A phenylalanine sits on a helix of enhancer of rudimentary homolog from Chironomidae, the non-biting midges, and the 89-residue minibinder followed here rests against it from more than one side. Nearby, the binder lays a strand along one of the target's own. All structures and binding effects described below are computed estimates and would need confirming by experiment.

Target sequence: MVHLILLIQFSSNPKSKHYYDFESIPDAVKHICTLYEEKLKKINQKVPYITYDIMNLYQYVDELQDCSMLVDRGDGRNYIAYPKLWVKQKIFHILRHEVPE

Starting binder sequence: QEKIVIKAYSSVSALKREFRALLAAMPPADRRMVEAMMESDEDGWDPDSEAYQLFMRAFQEAIRRVARRRKNGRGRFEAIRITPEEDSQ

Here is the predicted structure of the unmutated complex.
């Protein structure tokens, strides 16, 4: 059973830290996509369609002050922290399985 | 009223292609080590292993290649495409 915490700090302000709990890496990745998509909708309110790709999402992640996954090793006390590059790899893993061949 | 946000997959395909090329260019022993790790469940990947380090180096380089190509060749603004409303004027 995997439990993980997605830590996002949106800006240099420490009060911008948010923690999100998930039972799987795909769910955490979906949440990252959702956060970015909601930002795009807010910025571009007057258009019906917005298209982005993985490199846009990667730039969004890079612009976050922090984006880490804390993965529980099964006992609720020992978490391994994974940095942005690992998060990007998981994003790629999920999205590449959505690409038609 | 409702906005539609669409993921475009052209850069995913490019990233996949660049990663495969980097993997194929590895020395055979390194390639087999990485490929063996890739066949296992990702929950079991050891971040301290040589296979993981080789994988992540190739992945990071693939990202750099795709980013450089988009910046230099295809225009830096393809990253977000916005479709204007029809007859908005």

That phenylalanine is the target's F92. Every substitution is made in the binder, and each candidate is built from and compared with the working design, meaning the best one so far.

## Candidate 1: A8Y/I63L

Is A8Y/I63L predicted to bind the target more tightly than the starting design? No, binding is weaker. Position 8, just past the binder's first strand, keeps its backbone hydrogen bond to target Y52, and the tyrosine adds contact with T51. In the third helix, leucine meets target Y58 as isoleucine did. Nothing is visibly lost, so the contacts leave this drop unexplained.

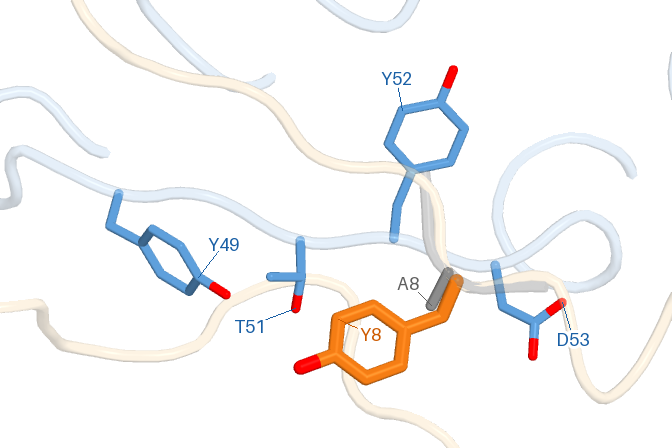
A8Y beside target Y49, T51, Y52 and D53, with the old side chain in gray, the new one in orange and the target's residues in blue. In every panel, a dashed line is a polar contact in that particular model; the description keeps to bonds found in a majority of the models.

## Candidate 2: I4Y/E42D/Q60P

Is I4Y/E42D/Q60P an improvement? No, it's a large step backward in predicted binding, and the binder can no longer be placed reliably. In the working design, I4 pairs with the target's strand, E42 forms a salt bridge to target K90, and Q60 touches target L85. Proline could disrupt the third helix at position 60, but any of the substitutions may contribute.

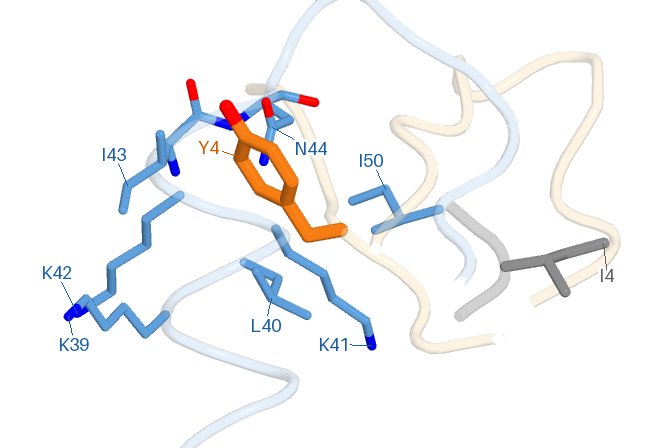
I4Y overlaid on the earlier design's position, near target K39 through N44 and I50.

## Candidate 3: K3P/K16M

Does K3P/K16M help, hurt or make no difference? It helps predicted binding, and becomes the working design. K3 touched only target K41, a like charge, whereas proline also nestles against Q45, V47 and I50. In the first helix, M16 gives up lysine's salt bridge to target E101 but stays against F92. New salt bridges link binder E2 to target K41 and binder K7 to target E98. Both substitutions plausibly suit their largely nonpolar neighbors, though their shares can't be separated.

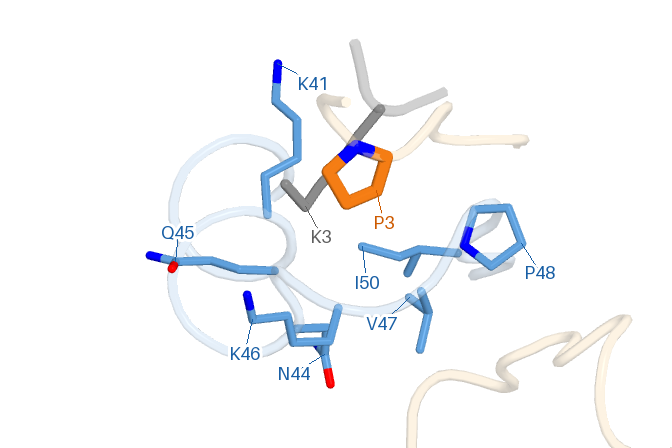
K3P with target K41, N44 through P48, and I50.

## Candidate 4: I4V/R81Q/D87P

Is I4V/R81Q/D87P a better binder, a worse one or equivalent? Equivalent, by prediction. Valine, another good strand former, preserves the backbone bonds to target P48 and I50 and the contact with Y49. Loop position 81 trades a hydrogen bond to target N44 for a backbone bond to T51, and position 87 has no lasting contact either way.

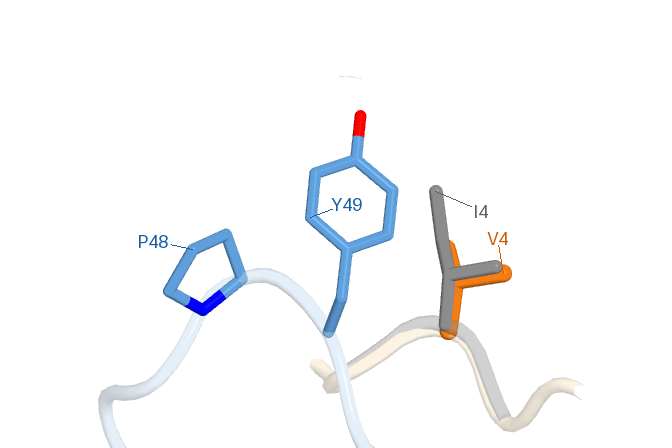
I4V next to target P48 and Y49.

## Candidate 5: A8G/E42D/M56Q

A8G/E42D/M56Q: good idea or bad? Bad idea; predicted binding drops. The binder's E42 reached target Q89, K90 and H93 from a loop, and aspartate holds none of them, probably because it is a carbon shorter. Q56 keeps target L85 but loses methionine's contact with Q89. G8 retains its backbone bond, though its flexibility could also carry a cost.

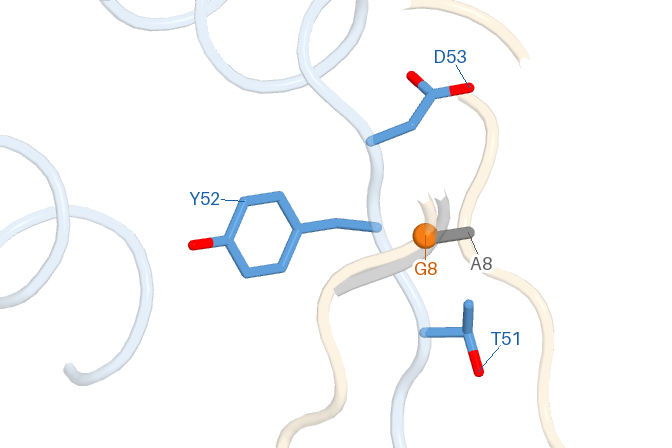
A8G alongside target T51, Y52 and D53.

## Candidate 6: Q60E/T83H

Does Q60E/T83H leave the target more firmly bound? No, about as firmly in the model. E60 touches target L85 just as glutamine did. H83, in a loop where threonine had no stable partner, lies against target Y49, bonds to its backbone and hydrogen-bonds to T51. The added contacts bring no net gain here, and neither substitution is kept.

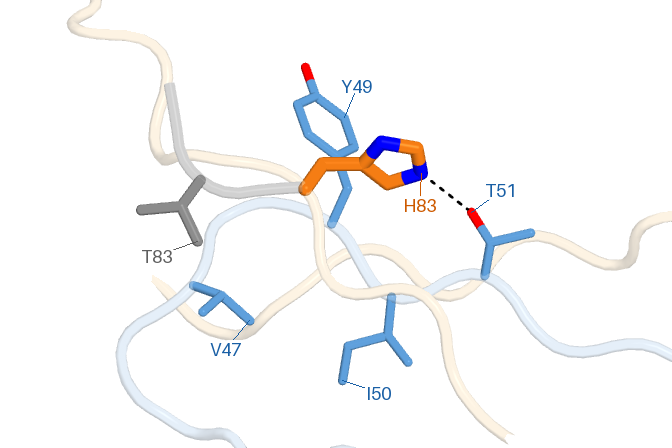
T83H with target V47, Y49, I50 and T51.

## Candidate 7: P3A/V5I/I80P

Is P3A/V5I/I80P expected to bind more tightly than the working design? No, binding is essentially unchanged. Alanine loses target K41 and Q45 but keeps the nonpolar V47 and I50, while I5 meets the same residues as valine. P80 exchanges a backbone bond to target T51 for contact with N56. Even the loss of binder K7's salt bridge to target E37 is absorbed.

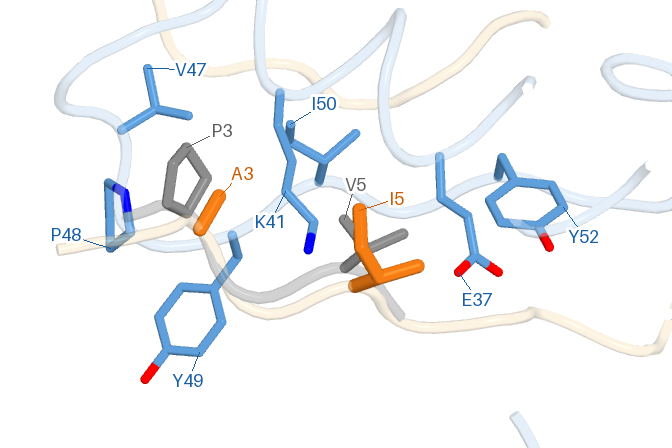
V5I and P3A among target E37, K41, V47 through I50, and Y52.

## Candidate 8: Y9H/F77S

Does Y9H/F77S improve on the working design? No, it's predicted to be on par. Histidine stays against target V99 but loses tyrosine's contact and hydrogen bond with E98. F77 only grazed target N56, so serine has little to forfeit. Neither aromatic side chain appears essential.

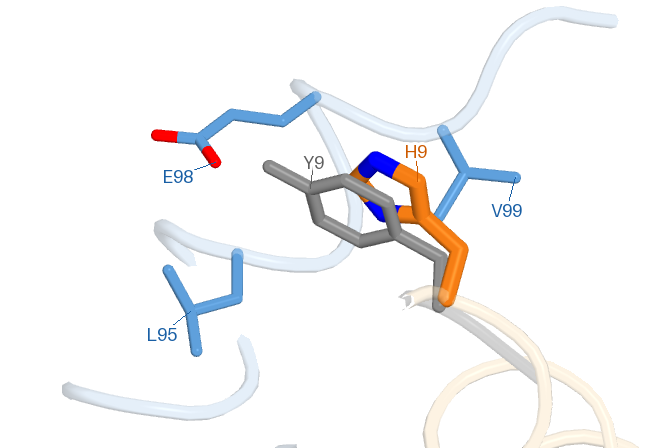
Y9H near target L95, E98 and V99.

## Candidate 9: K7E/L15I/R81K

How does K7E/L15I/R81K rate: helpful, harmful or neutral? It hurts predicted binding. K7 reaches from the binder's strand to form salt bridges with target E37 and E98, and glutamate puts a negative charge close to both. That repulsion is the likeliest cause. I15 still touches target F92, and K81 makes the same swap of target N44 for T51 that was harmless in candidate 4.

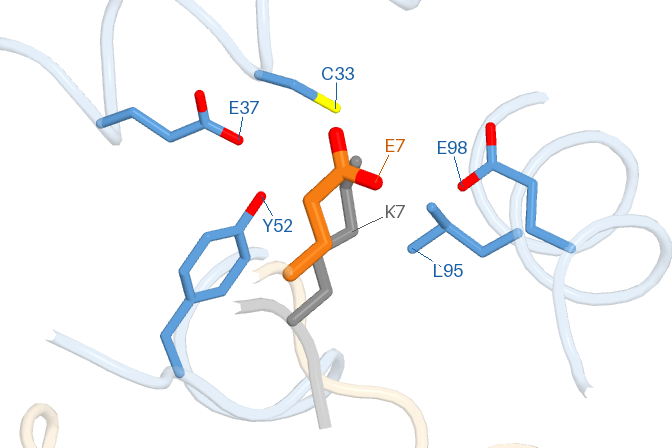
K7E with target C33, E37, Y52, L95 and E98.

## Candidate 10: A8I/V12L

Does A8I/V12L make a better, worse or equivalent binder? A worse one, according to the prediction. I8 keeps its backbone bond and adds contact with target D53. L12, in the first helix, remains among target I54, F92 and R96, trading V99 for L95. The contacts show no clear fault. Still, tyrosine, glycine and isoleucine at position 8 have all appeared in weaker candidates, hinting that alanine fits best, although none was tested alone.

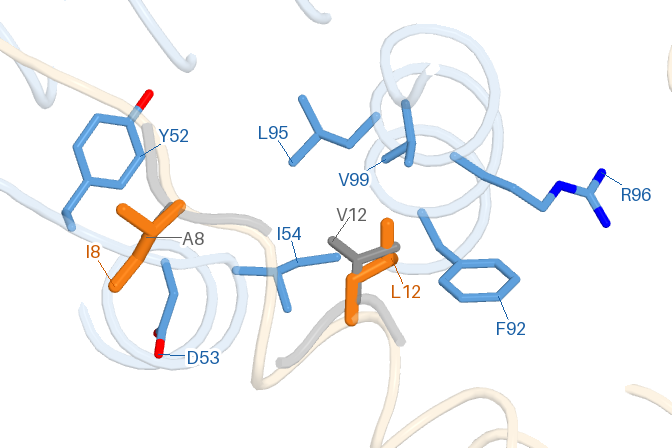
V12L and A8I with target Y52, D53, I54, F92, L95, R96 and V99.

## Candidate 11: P3A/F55M/F59I

Is P3A/F55M/F59I a good idea for binding? A bad one; predicted affinity falls sharply. P3A sheds the same contacts as in candidate 7, where it was tolerated, so suspicion falls on the third helix. M55 still meets target Q89, but I59 keeps only Q89 and F92, losing L85 and K88. A broad ring probably covers this helical face better. The salt bridges from binder K7 to target E98 and binder E42 to target K90 also vanish.

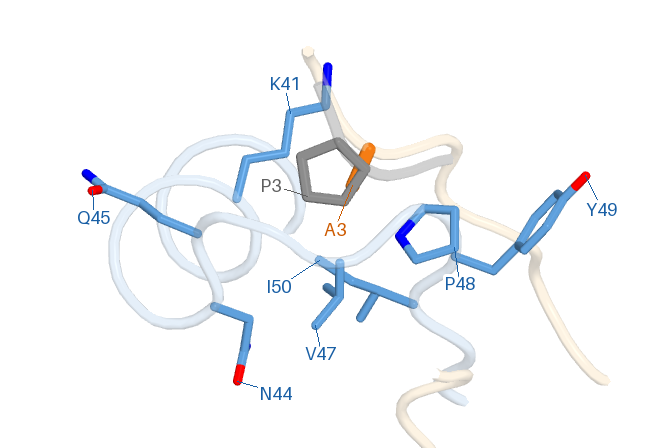
P3A beside target K41, N44, Q45 and V47 through I50.

## Candidate 12: I4V/R81Q

Would I4V/R81Q hold the target more firmly? No, just as firmly, the model suggests. V4 again preserves the strand pairing, and this time Q81 keeps the hydrogen bond to target N44. Binder K7 loses its bridge to target E98 without evident cost. The match with candidate 4 implies that D87P mattered little there.

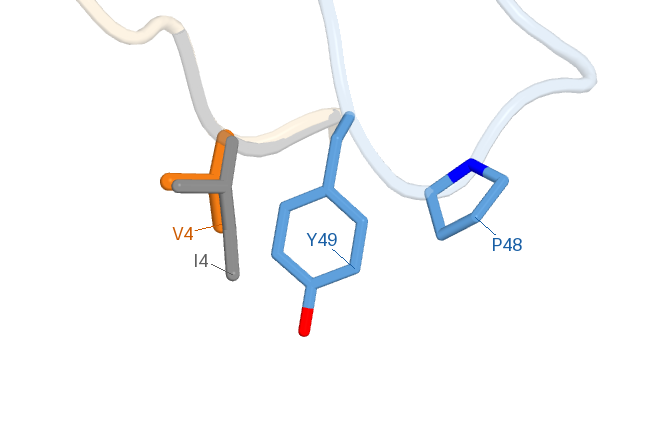
I4V against target P48 and Y49.

## Candidate 13: E2D/I63V/F77Y

Does E2D/I63V/F77Y tighten predicted binding? No, it stays about the same. The shorter D2 gives up the salt bridge and only brushes target K41, suggesting that this pairing near the chain's end is dispensable. V63 maintains contact with target Y58, and Y77 is as marginal against N56 as phenylalanine was.

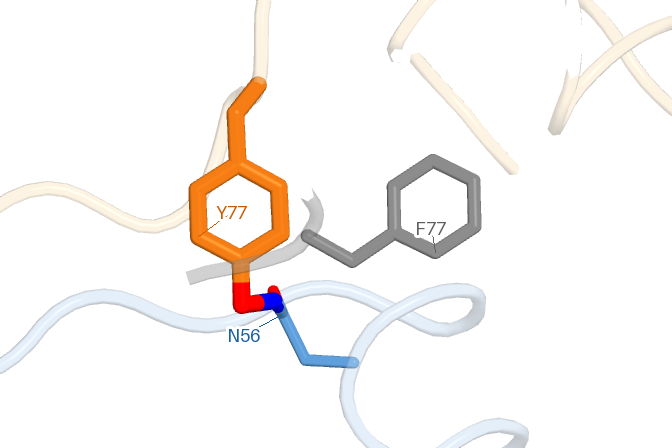
F77Y near target N56, with the old binder overlaid on the new one.

## Candidate 14: S13I/E78N/T83H

Is S13I/E78N/T83H a step forward? Yes, it's a predicted improvement, and becomes the working design. Serine had no lasting contact, whereas I13 extends the first helix's nonpolar face onto target V99. H83 again meets target Y49 and hydrogen-bonds to T51, while position 78 still just skims N56. Binder W45, P47 and Y52 also gain contacts around target I80 and Y82. Since T83H brought no net gain in candidate 6, I13 is an appealing explanation, but it isn't isolated.

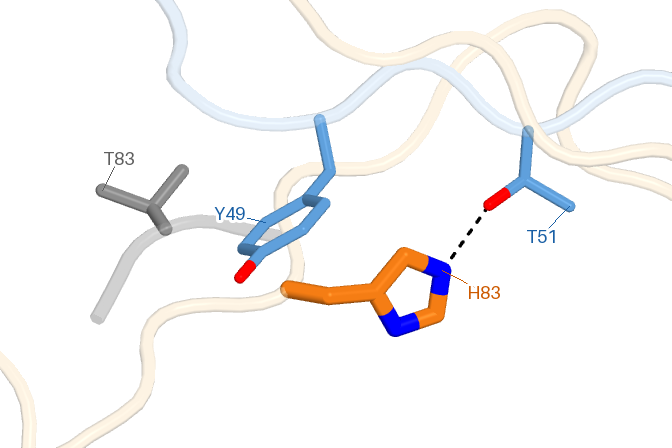
T83H by target Y49 and T51, with the old binder overlaid on the new one.

## Candidate 15: I6R/G44A

Does I6R/G44A help or hurt? Its predicted effect is neutral. Arginine keeps the backbone bonds to target I50 and Y52 and still lies against Y49, so this strand position seems to work mainly through its backbone. A44 loses glycine's faint contact with target R73 and Y82. The newly gained contacts around target I80 and Y82 disappear too, which suggests they count for little.

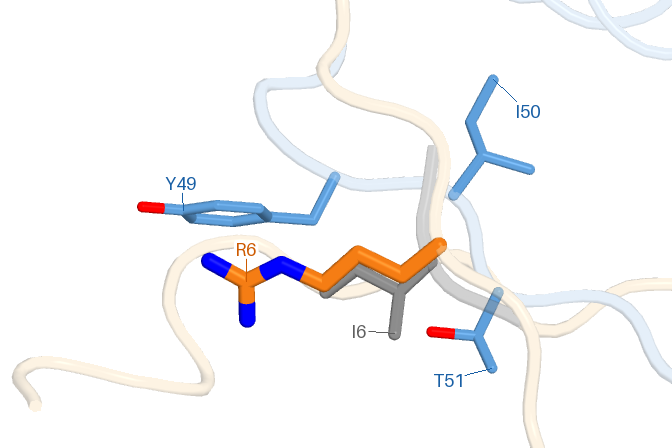
I6R alongside target Y49, I50 and T51.

## Candidate 16: K7Q/Y52W

Is K7Q/Y52W better, worse or equivalent? It's a worse binder in the model. Q7 stays against target Y52 and L95 and gains a hydrogen bond to that tyrosine, but forms neither salt bridge. In the binder's third helix, W52 keeps target W86 and loses Y82. The tryptophan may contribute, yet alongside candidate 9 this points to a preference for positive charge at position 7.

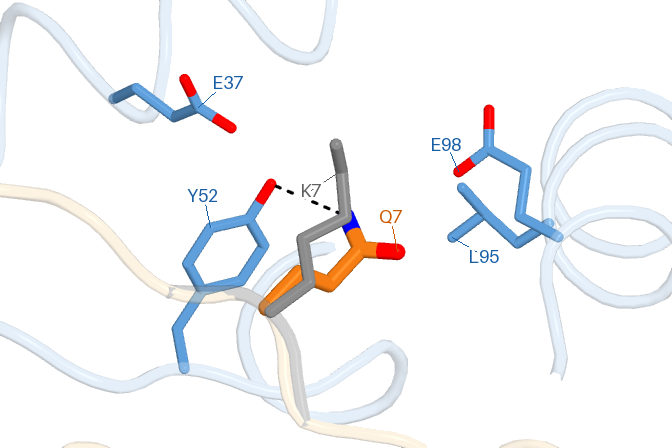
K7Q with target E37, Y52, L95 and E98.

## Candidate 17: I6T/I13L/L15E

I6T/I13L/L15E: good idea or bad? Neither, really; predicted binding holds steady. T6 keeps the strand pairing and swaps contact with target Y49 for a hydrogen bond to T51. L13 covers target V99 as isoleucine did. E15 still lies against target Y58 and F92, and a new hydrogen bond to Y58 may offset the cost of placing a charge there.

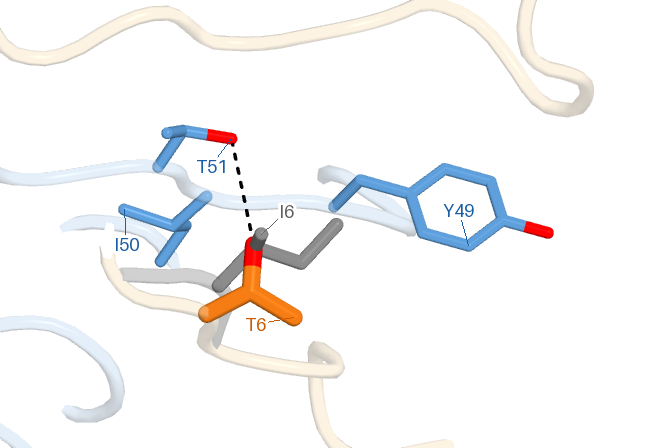
I6T next to target Y49, I50 and T51.

## Candidate 18: P47V/I63Y

Is the target bound more firmly with P47V/I63Y? No, far less firmly, by prediction. V47 keeps target Y82 but loses I80, and lacks proline's ability to stiffen the loop. Y63 touches target M55 as well as Y58, while binder L15 shifts from Y58 to I54. Since valine was tolerated at position 63, the large ring may be crowding the interface, though a loosened loop could also be responsible.

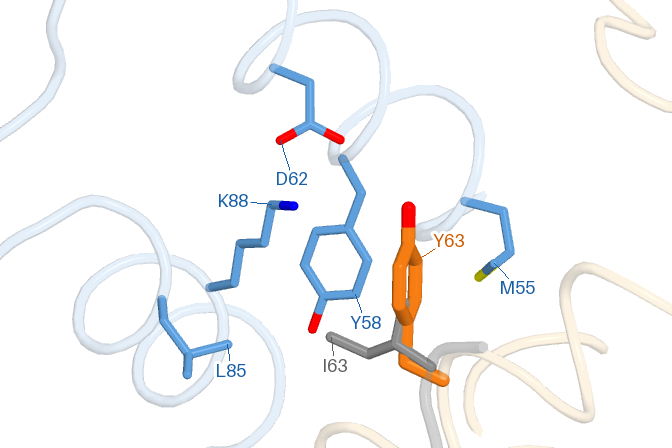
I63Y among target M55, Y58, D62, L85 and K88.

## Candidate 19: E2V/L15W/E42L

Is E2V/L15W/E42L predicted to bind more tightly? No, binding is much weaker. V2 loses the salt bridge to target K41, which candidate 13 managed without. W15 adds target I54 and M55 to Y58 and F92, but may be too bulky for the space. L42 loses both target K90 and H93, as an oily side chain can make neither a salt bridge nor a hydrogen bond. Every candidate that replaces E42 fares worse, though always with other substitutions present.

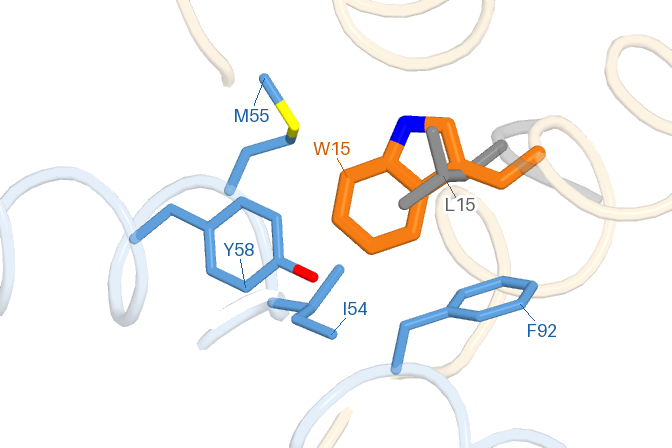
L15W with target I54, M55, Y58 and F92.

## What the target wants

The best design is candidate 14, which carries K3P, S13I, K16M, E78N and T83H. It is predicted to bind far better than the start, and its interface is modelled with confidence.

Final binder sequence: QEPIVIKAYSSVIALMREFRALLAAMPPADRRMVEAMMESDEDGWDPDSEAYQLFMRAFQEAIRRVARRRKNGRGRFNAIRIHPEEDSQ

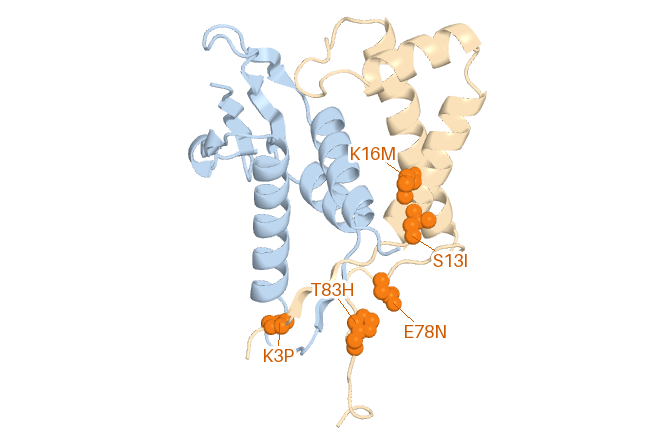
The final complex, with the target in pale blue, the binder in pale orange and the side chains changed from the start as orange spheres.

The predictions favor a binder whose positions 4, 6 and 8 form backbone bonds with target P48, I50 and Y52. Isoleucine or valine serves at 4, position 6 is permissive, and alanine is the safest choice at 8. Just before the strand, proline or alanine at 3 sits well against target V47 and I50.

Around target F92 and V99, they favor moderately sized nonpolar side chains: valine at 12, isoleucine or leucine at 13, methionine at 16 and leucine at 15, where glutamate is also tolerated. The third helix does best with phenylalanines at 55 and 59 facing the target's L85 to F92 stretch, and isoleucine or valine at 63 against Y58.

Two charges look worth preserving: lysine at 7, facing target E37 and E98, and glutamate at 42, long enough to reach target K90 and H93. The predictions discourage removing either, putting proline in the third helix, or adding large rings at 4, 8, 15 and 63, although each warning comes from substitutions made in combination. Touching more of this target does not by itself bring better predicted binding.